The target was a CdiI C-terminal domain-containing protein from Pectobacteriaceae.

Target sequence: MVNIQDIDTEINIYPIEKIENEDMQDTAYDAWLKMYIELTAKGIKFNAEWGCYISDLKELHKKLTEIKNNDFPTRYLFSPNENMVSLNFEKNGSETYCVEYTLHTDIRSDTYVRGISYIDIPTMESLIIGVKNLIDY

Starting nanobody, numbered sequentially rather than by an antibody scheme: EVQLVESGGGLVQPGRSLTLSCAASGFTLSGNFMGWYRQAPGKQRELVAAIFPIHTYYADSVKGRFTISRDNAKNSIYLQMNSLRPEDTALYYCAAVLKSPPSRWYWGQGTQVTVSS

The two are predicted to dock like this:
Amino acid sequence: MVNIQDIDTEINIYPIEKIENEDMQDTAYDAWLKMYIELTAKGIKFNAEWGCYISDLKELHKKLTEIKNNDFPTRYLFSPNENMVSLNFEKNGSETYCVEYTLHTDIRSDTYVRGISYIDIPTMESLIIGVKNLIDY
Amino acid sequence: EVQLVESGGGLVQPGRSLTLSCAASGFTLSGNFMGWYRQAPGKQRELVAAIFPIHTYYADSVKGRFTISRDNAKNSIYLQMNSLRPEDTALYYCAAVLKSPPSRWYWGQGTQVTVSS
Repeated sequence: MVNIQDIDTEINIYPIEKIENEDMQDTAYDAWLKMYIELTAKGIKFNAEWGCYISDLKELHKKLTEIKNNDFPTRYLFSPNENMVSLNFEKNGSETYCVEYTLHTDIRSDTYVRGISYIDIPTMESLIIGVKNLIDY
Repeated sequence: EVQLVESGGGLVQPGRSLTLSCAASGFTLSGNFMGWYRQAPGKQRELVAAIFPIHTYYADSVKGRFTISRDNAKNSIYLQMNSLRPEDTALYYCAAVLKSPPSRWYWGQGTQVTVSS
């Protein structure tokens, strides 16, 4: 489970089902993870089902670890599955991170929620652990 | 210590009903994720029903037949399973994630549901 939280905003991501990639032609794609996402922010409630490959989550885990360790680059756009869920991570000063989210109700929907959350180092550490837990689901 | 104990599984004929129960100890239900997962032989584990903070989730295959509910006084969740089908045959697990970081999964032992004539 992934949790991104500040004083005004909470984003939670939960695994639903891991689905094997039936097309074995490309070994770069391991499995598809179906997930549930929900957000609460300043009187807004949003939820959707979405998914991505486990390889997308492995890249996210790697990039978040690099950002936390002050390795270059200090910015990463996570936007799998035709941008249905987009999380843009950026180091914001020495001890905080900026997370810009854009969440669509479904693929190619005109309806979305966009906002910015600022998180501290303990929250980033917990986020990295949460991504690992999705990978290992 | 967090513990989840499932009960109510069994062998039933198609079209019949069962109620699964999950008794929780070591935490209170409110504010935490609770849900029912299942795993059929040769299949991946899937989320069947869950009480999320802002939404009650059901898998498409069970919508209209299954109902998740919560009883805070008994610190328990339930899964009412109606109009059971052979494809509902699986080991059913209660699962919890406590909100406090770092989040941890807690799983019950599972209760077997077999739907066969």

Every structure and outcome here reflects a computed view of the interface, and none was measured in a laboratory.

The first design made the swap His55→Asn in the binder's CDR2, where histidine lay against target Tyr36 and Asn47. Modelled in complex, the variant seemed a stronger binder and became the reference, the running best on which further swaps were made. Asn55 kept only the contact with Asn47; a compact amide may have suited that polar neighbour better.

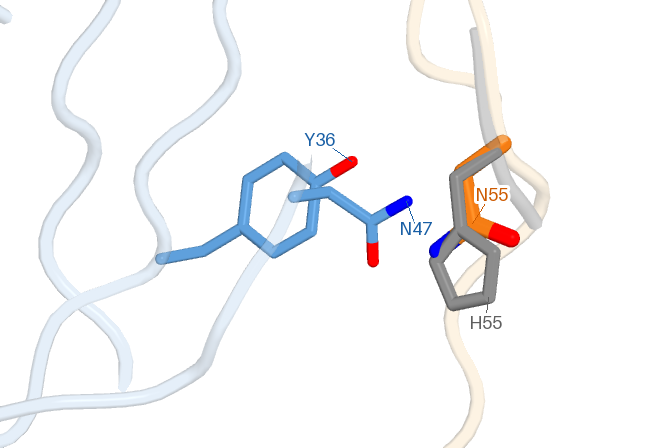
His55→Asn beside target Tyr36 and Asn47, with the old side chain gray, the new one orange and target residues blue. Each close-up shows one of several predicted models, with close polar atoms joined by dashes; a bond that most other predictions lack is treated as absent in the text.

In CDR3, Lys99→His and Pro101→Leu came together. The lysine formed a salt bridge with target Glu10, and the proline grazed target Ser126. The prediction showed about no change from the reference, which stayed. His99 met target Met1 and hydrogen-bonded to Tyr14, while Leu101 rested on Ser126, perhaps offsetting the lost bridge.

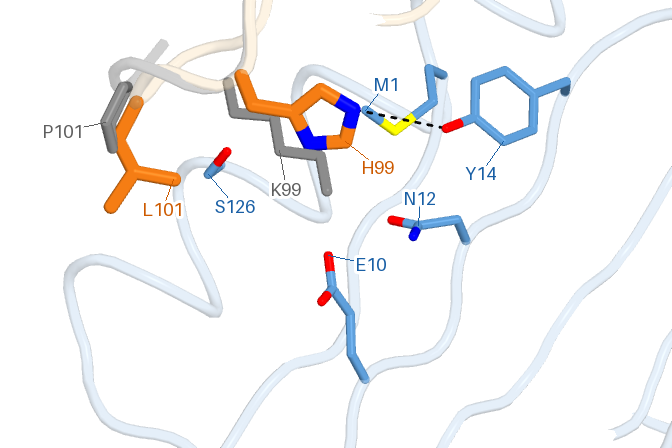
Lys99→His and Pro101→Leu with target Met1, Glu10, Tyr14 and Ser126.

Phe52→Gly removed a CDR2 ring that lay against target Tyr14 and Tyr36. With glycine introduced, predicted binding was neither clearly tighter nor weaker, and Phe52 stayed. Gly52 scarcely reached Tyr14 and binder Pro53 left target Glu38, but binder Ile54 gained target Glu10, Leu39 and Thr40, possibly in compensation.

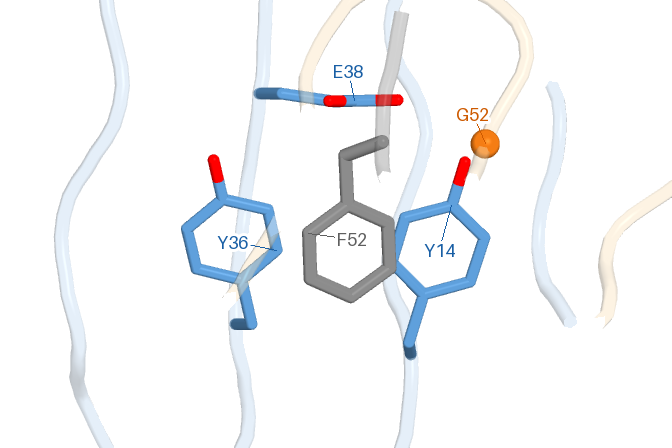
Phe52→Gly with target Tyr14, Tyr36 and Glu38.

Phe33→Thr replaced a CDR1 ring that also leaned on target Tyr14. Predicted binding improved, and this design became the reference. Thr33 kept the contact and added a hydrogen bond, while binder Val97 also reached Tyr14. A small hydroxyl-bearing residue probably complemented the tyrosine better than a bulky ring.

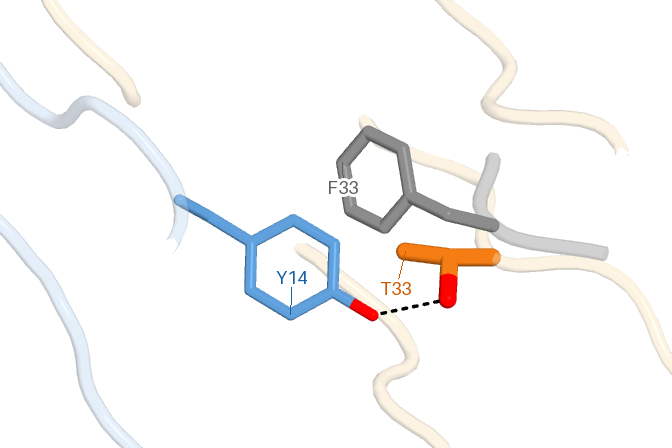
Phe33→Thr with target Tyr14.

Phe52→Ile put a branched aliphatic group in place of the ring on target Tyr14 and Tyr36. The modelled variant appeared a far weaker binder and was dropped. It could not be placed reliably on the target, so no contacts explained why isoleucine failed where glycine had been tolerated.

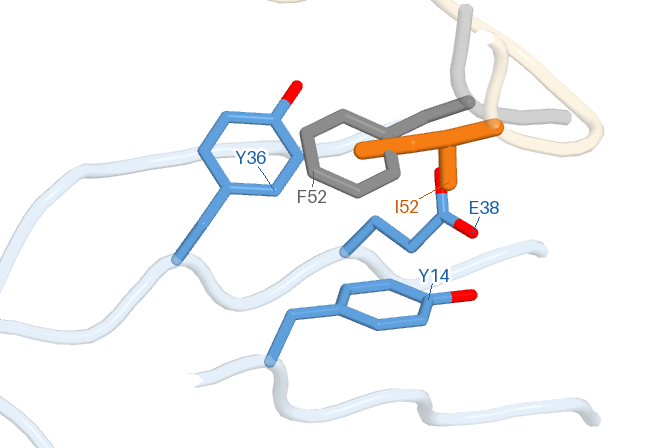
Phe52→Ile with target Tyr14, Tyr36 and Glu38.

Phe52→Thr and Pro101→Asp changed that same ring and the proline that skimmed target Ser126. The pair was a predicted improvement and became the reference. Thr52 touched target Tyr14 and Glu38, hydrogen-bonding to the latter, while Asp101 found no steady partner. Binder Ile54 traded its packing against target Lys45 for Glu10, Leu39 and Thr40. The new hydrogen bond plausibly helped, but neither swap was tested alone.

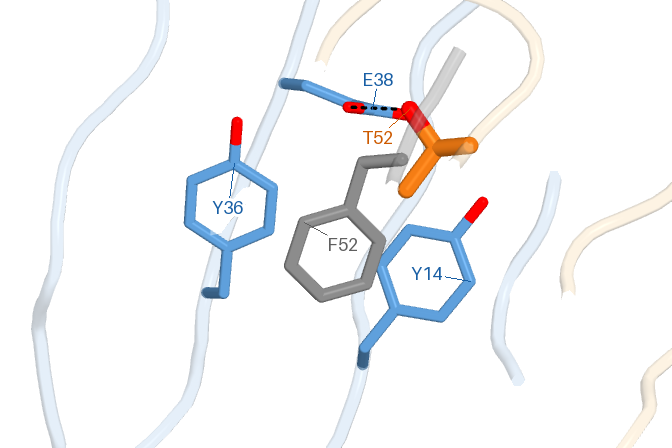
Phe52→Thr with target Tyr14, Tyr36 and Glu38.

The next design combined Thr52→Ile with Val97→Leu in CDR3. The threonine engaged target Tyr14 and Glu38, and the valine touched target Met1. With both swaps in, the binder became far weaker in the prediction, and neither was kept. No dependable bound arrangement emerged. The earlier result with Ile52 cast suspicion on it, leaving the leucine's share unknown.

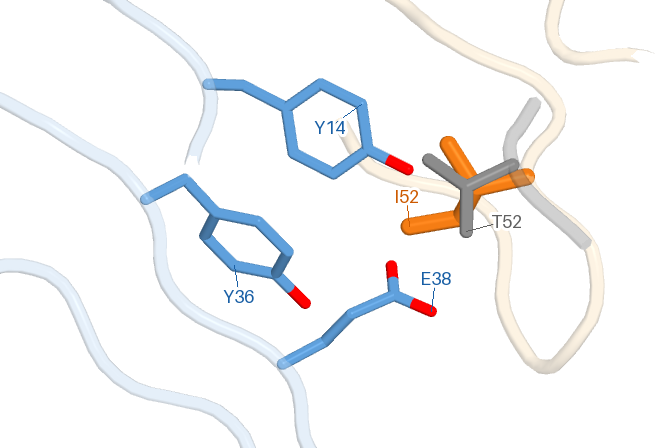
Thr52→Ile with target Tyr14, Tyr36 and Glu38.

Pro53→Lys and Val97→Gly replaced a CDR2 proline that brushed target Glu10, Tyr14 and Glu38, and the valine on Met1. Predicted binding suffered, so the reference stood. Lys53 formed a salt bridge with Glu10, but Gly97 hardly reached Met1, and hydrogen bonds from binder Thr33 to Tyr14 and from the binder's Pro102 backbone to Met1 disappeared. These losses may have outweighed the bridge and some new packing elsewhere.

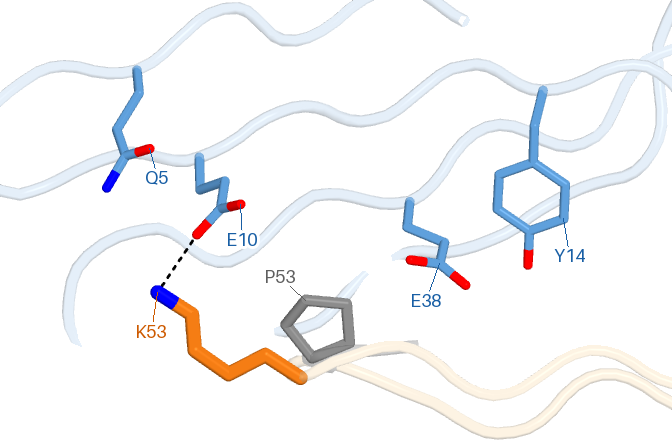
Pro53→Lys with target Gln5, Glu10, Tyr14 and Glu38.

Trp105→Leu shrank a CDR3 residue that covered target Met1, Tyr14 and Pro15. In the modelled complex this seemed a stronger binder, and it became the reference. Leu105 retained only Met1, but binder Val97 gained target Tyr14, binder Trp107 reached target Tyr137, and binder Ser103 made a backbone hydrogen bond with Met1. Less bulk probably let the neighbouring residues settle closer.

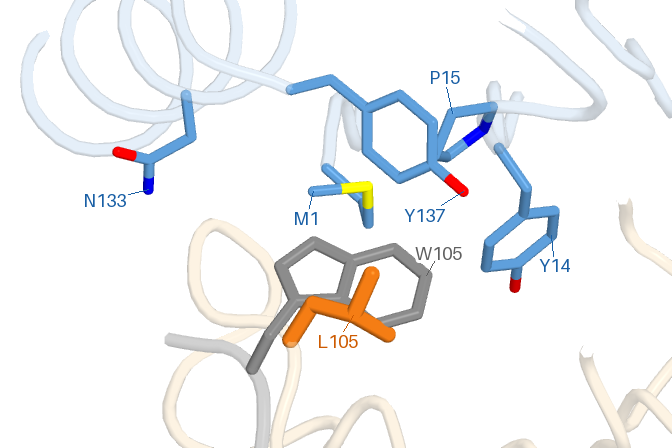
Trp105→Leu with target Met1, Tyr14, Pro15 and Tyr137.

Pro102→Asn altered a CDR3 residue that touched target Asn3 and shared a backbone hydrogen bond with Met1. The computed result was about level with the reference, which was retained. Asn102 instead hydrogen-bonded to target Ser126 and lay against Ile129, while binder Ser103 lost its hold on target Ile129 and Asn133. The exchange was apparently even.

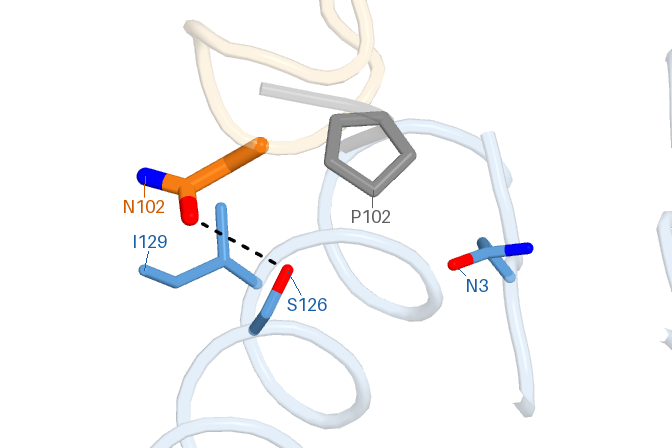
Pro102→Asn with target Asn3, Ser126 and Ile129.

Tyr57→Thr shortened a CDR2 residue that lay across target Ile16, Tyr36 and Glu49 and hydrogen-bonded to that glutamate. Once threonine was introduced, the binder was predicted to be far weaker, and the swap was discarded. Its position on the target was too uncertain for contacts to be read; threonine was presumably too short to span the patch.

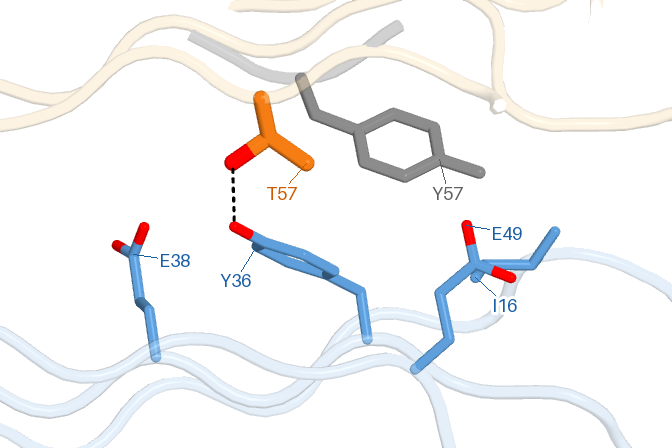
Tyr57→Thr with target Ile16, Tyr36, Glu38 and Glu49.

Tyr57→Phe removed the hydroxyl bonded to target Glu49, and the accompanying Val97→Ile enlarged the residue on target Tyr14. Computed binding declined, and neither was carried forward. Phe57 preserved the ring's packing without the hydrogen bond, while Ile97 touched target Met1 as well as Tyr14. This design alone could not apportion the loss.

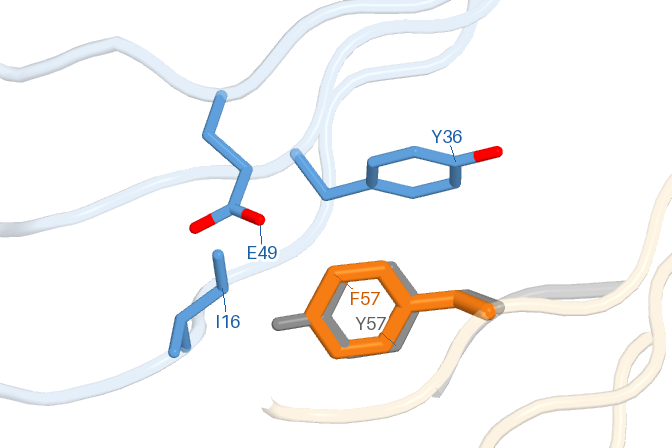
Tyr57→Phe with target Ile16, Tyr36 and Glu49.

Val97→Ile was then made alone, at the valine resting on target Tyr14. The modelled variant seemed a weaker binder, and valine stayed. Ile97 again reached both Met1 and Tyr14, so its extra bulk may have crowded the site. This swap could account for the preceding decline, leaving the value of the Tyr57 hydroxyl unsettled.

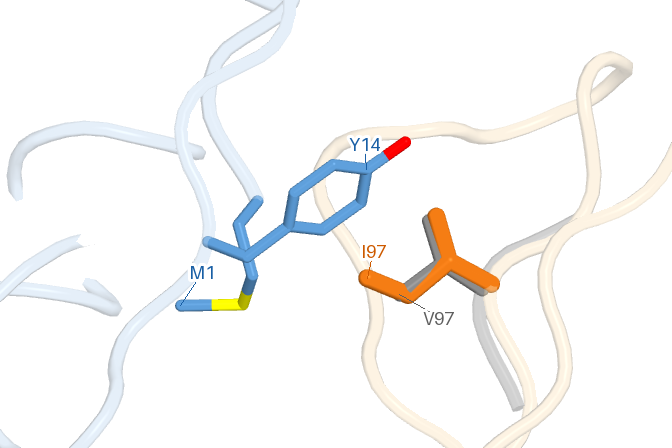
Val97→Ile with target Met1 and Tyr14.

Arg104→Lys changed a CDR3 residue in only glancing contact with target Met1 and Asn133. The prediction was essentially unchanged from the reference, which kept its arginine. Lys104 was just as loosely engaged, suggesting that the shape of this peripheral positive group mattered little.

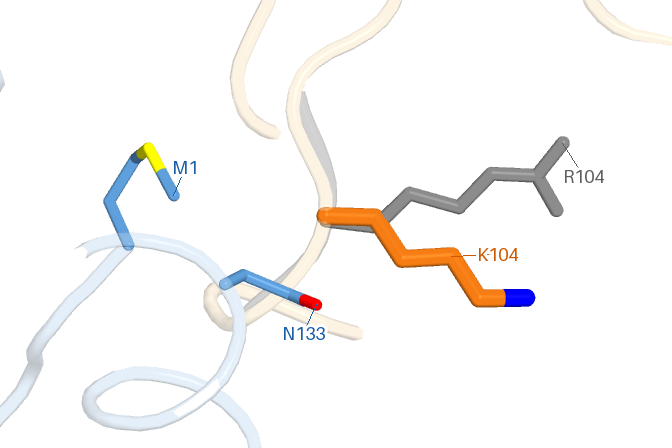
Arg104→Lys with target Met1 and Asn133.

Tyr57→Arg put a positive side chain in place of the ring on target Ile16, Tyr36 and Glu49. With arginine there, predicted binding became far weaker, and the reference held. No trustworthy complex was obtained. Any attraction to Glu49 apparently could not replace the packing of a rigid aromatic ring.

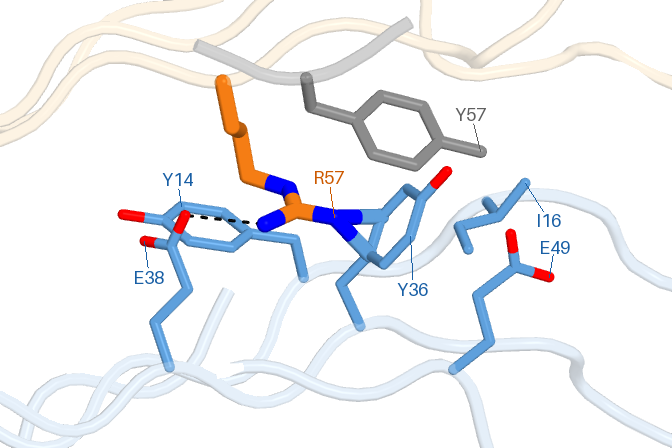
Tyr57→Arg with target Tyr14, Ile16, Tyr36, Glu38 and Glu49.

Tyr57→Gln exchanged the same ring, on the same target patch, for a neutral amide. Predicted binding suffered greatly, and tyrosine was kept. Gln57 still touched Tyr36 but lost Ile16 and Glu49, consistent with a need for a broad, flat side chain.

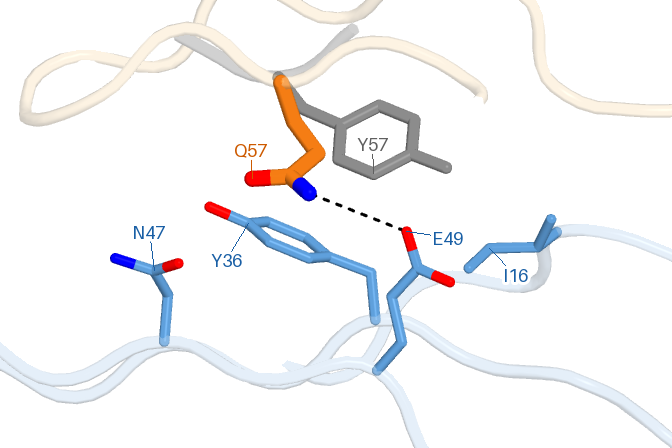
Tyr57→Gln with target Ile16, Tyr36, Asn47 and Glu49.

Ile54→Pro replaced a CDR2 residue that sat against target Glu10, Glu38 and Thr40 and hydrogen-bonded through its backbone to Lys45. As modelled, the variant seemed a far weaker binder and was set aside. Pro54 retained only Thr40, and binder Asn55 moved its hydrogen bond from target Tyr36 to Thr40. Proline's shorter reach and constrained backbone probably disturbed the loop's fit.

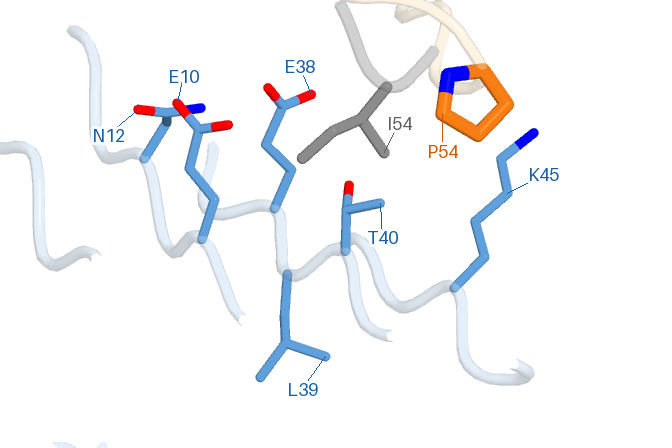
Ile54→Pro with target Glu10, Glu38, Thr40 and Lys45.

The best design overall carried Phe33→Thr, Phe52→Thr, His55→Asn, Pro101→Asp and Trp105→Leu. It was predicted to bind far better than the starting nanobody, with a confidently modelled interface.

Its sequence: EVQLVESGGGLVQPGRSLTLSCAASGFTLSGNTMGWYRQAPGKQRELVAAITPINTYYADSVKGRFTISRDNAKNSIYLQMNSLRPEDTALYYCAAVLKSDPSRLYWGQGTQVTVSS

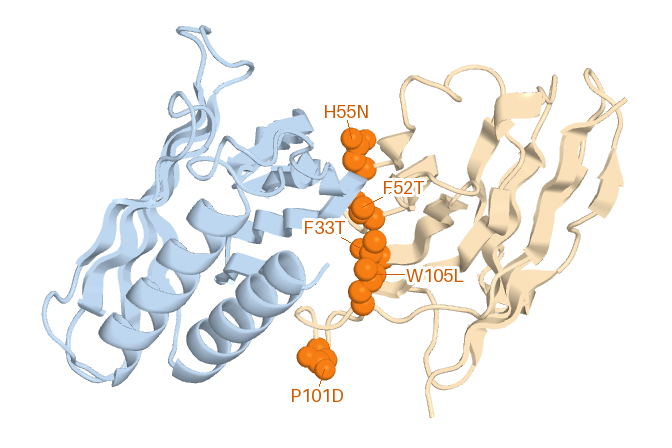
The whole final complex, with the target pale blue, the binder pale orange and side chains that differ from the start as orange spheres.

Against this target, the predictions favored an interface anchored by CDR2, with aromatic Tyr57 across target Ile16, Tyr36 and Glu49, and aliphatic Ile54 against target Glu10, Glu38 and Thr40. Nearby they favored small hydrogen-bonding side chains: Thr33 for target Tyr14, Asn55 for target Tyr36 and, less certainly, Thr52 for target Glu38. In CDR3 they preferred hydrophobic groups of modest size, Val97 on target Tyr14 and Leu105 on target Met1, while positions 99, 101, 102 and 104 tolerated the swaps tried. Framework Tyr37 and Leu47 hydrogen-bonded to the target backbone at Pro15 and Ile16 but were never varied. The predictions argued against a non-aromatic residue at binder position 57, proline at 54, isoleucine at 52 or 97, and the bulky starting rings at 33 and 105.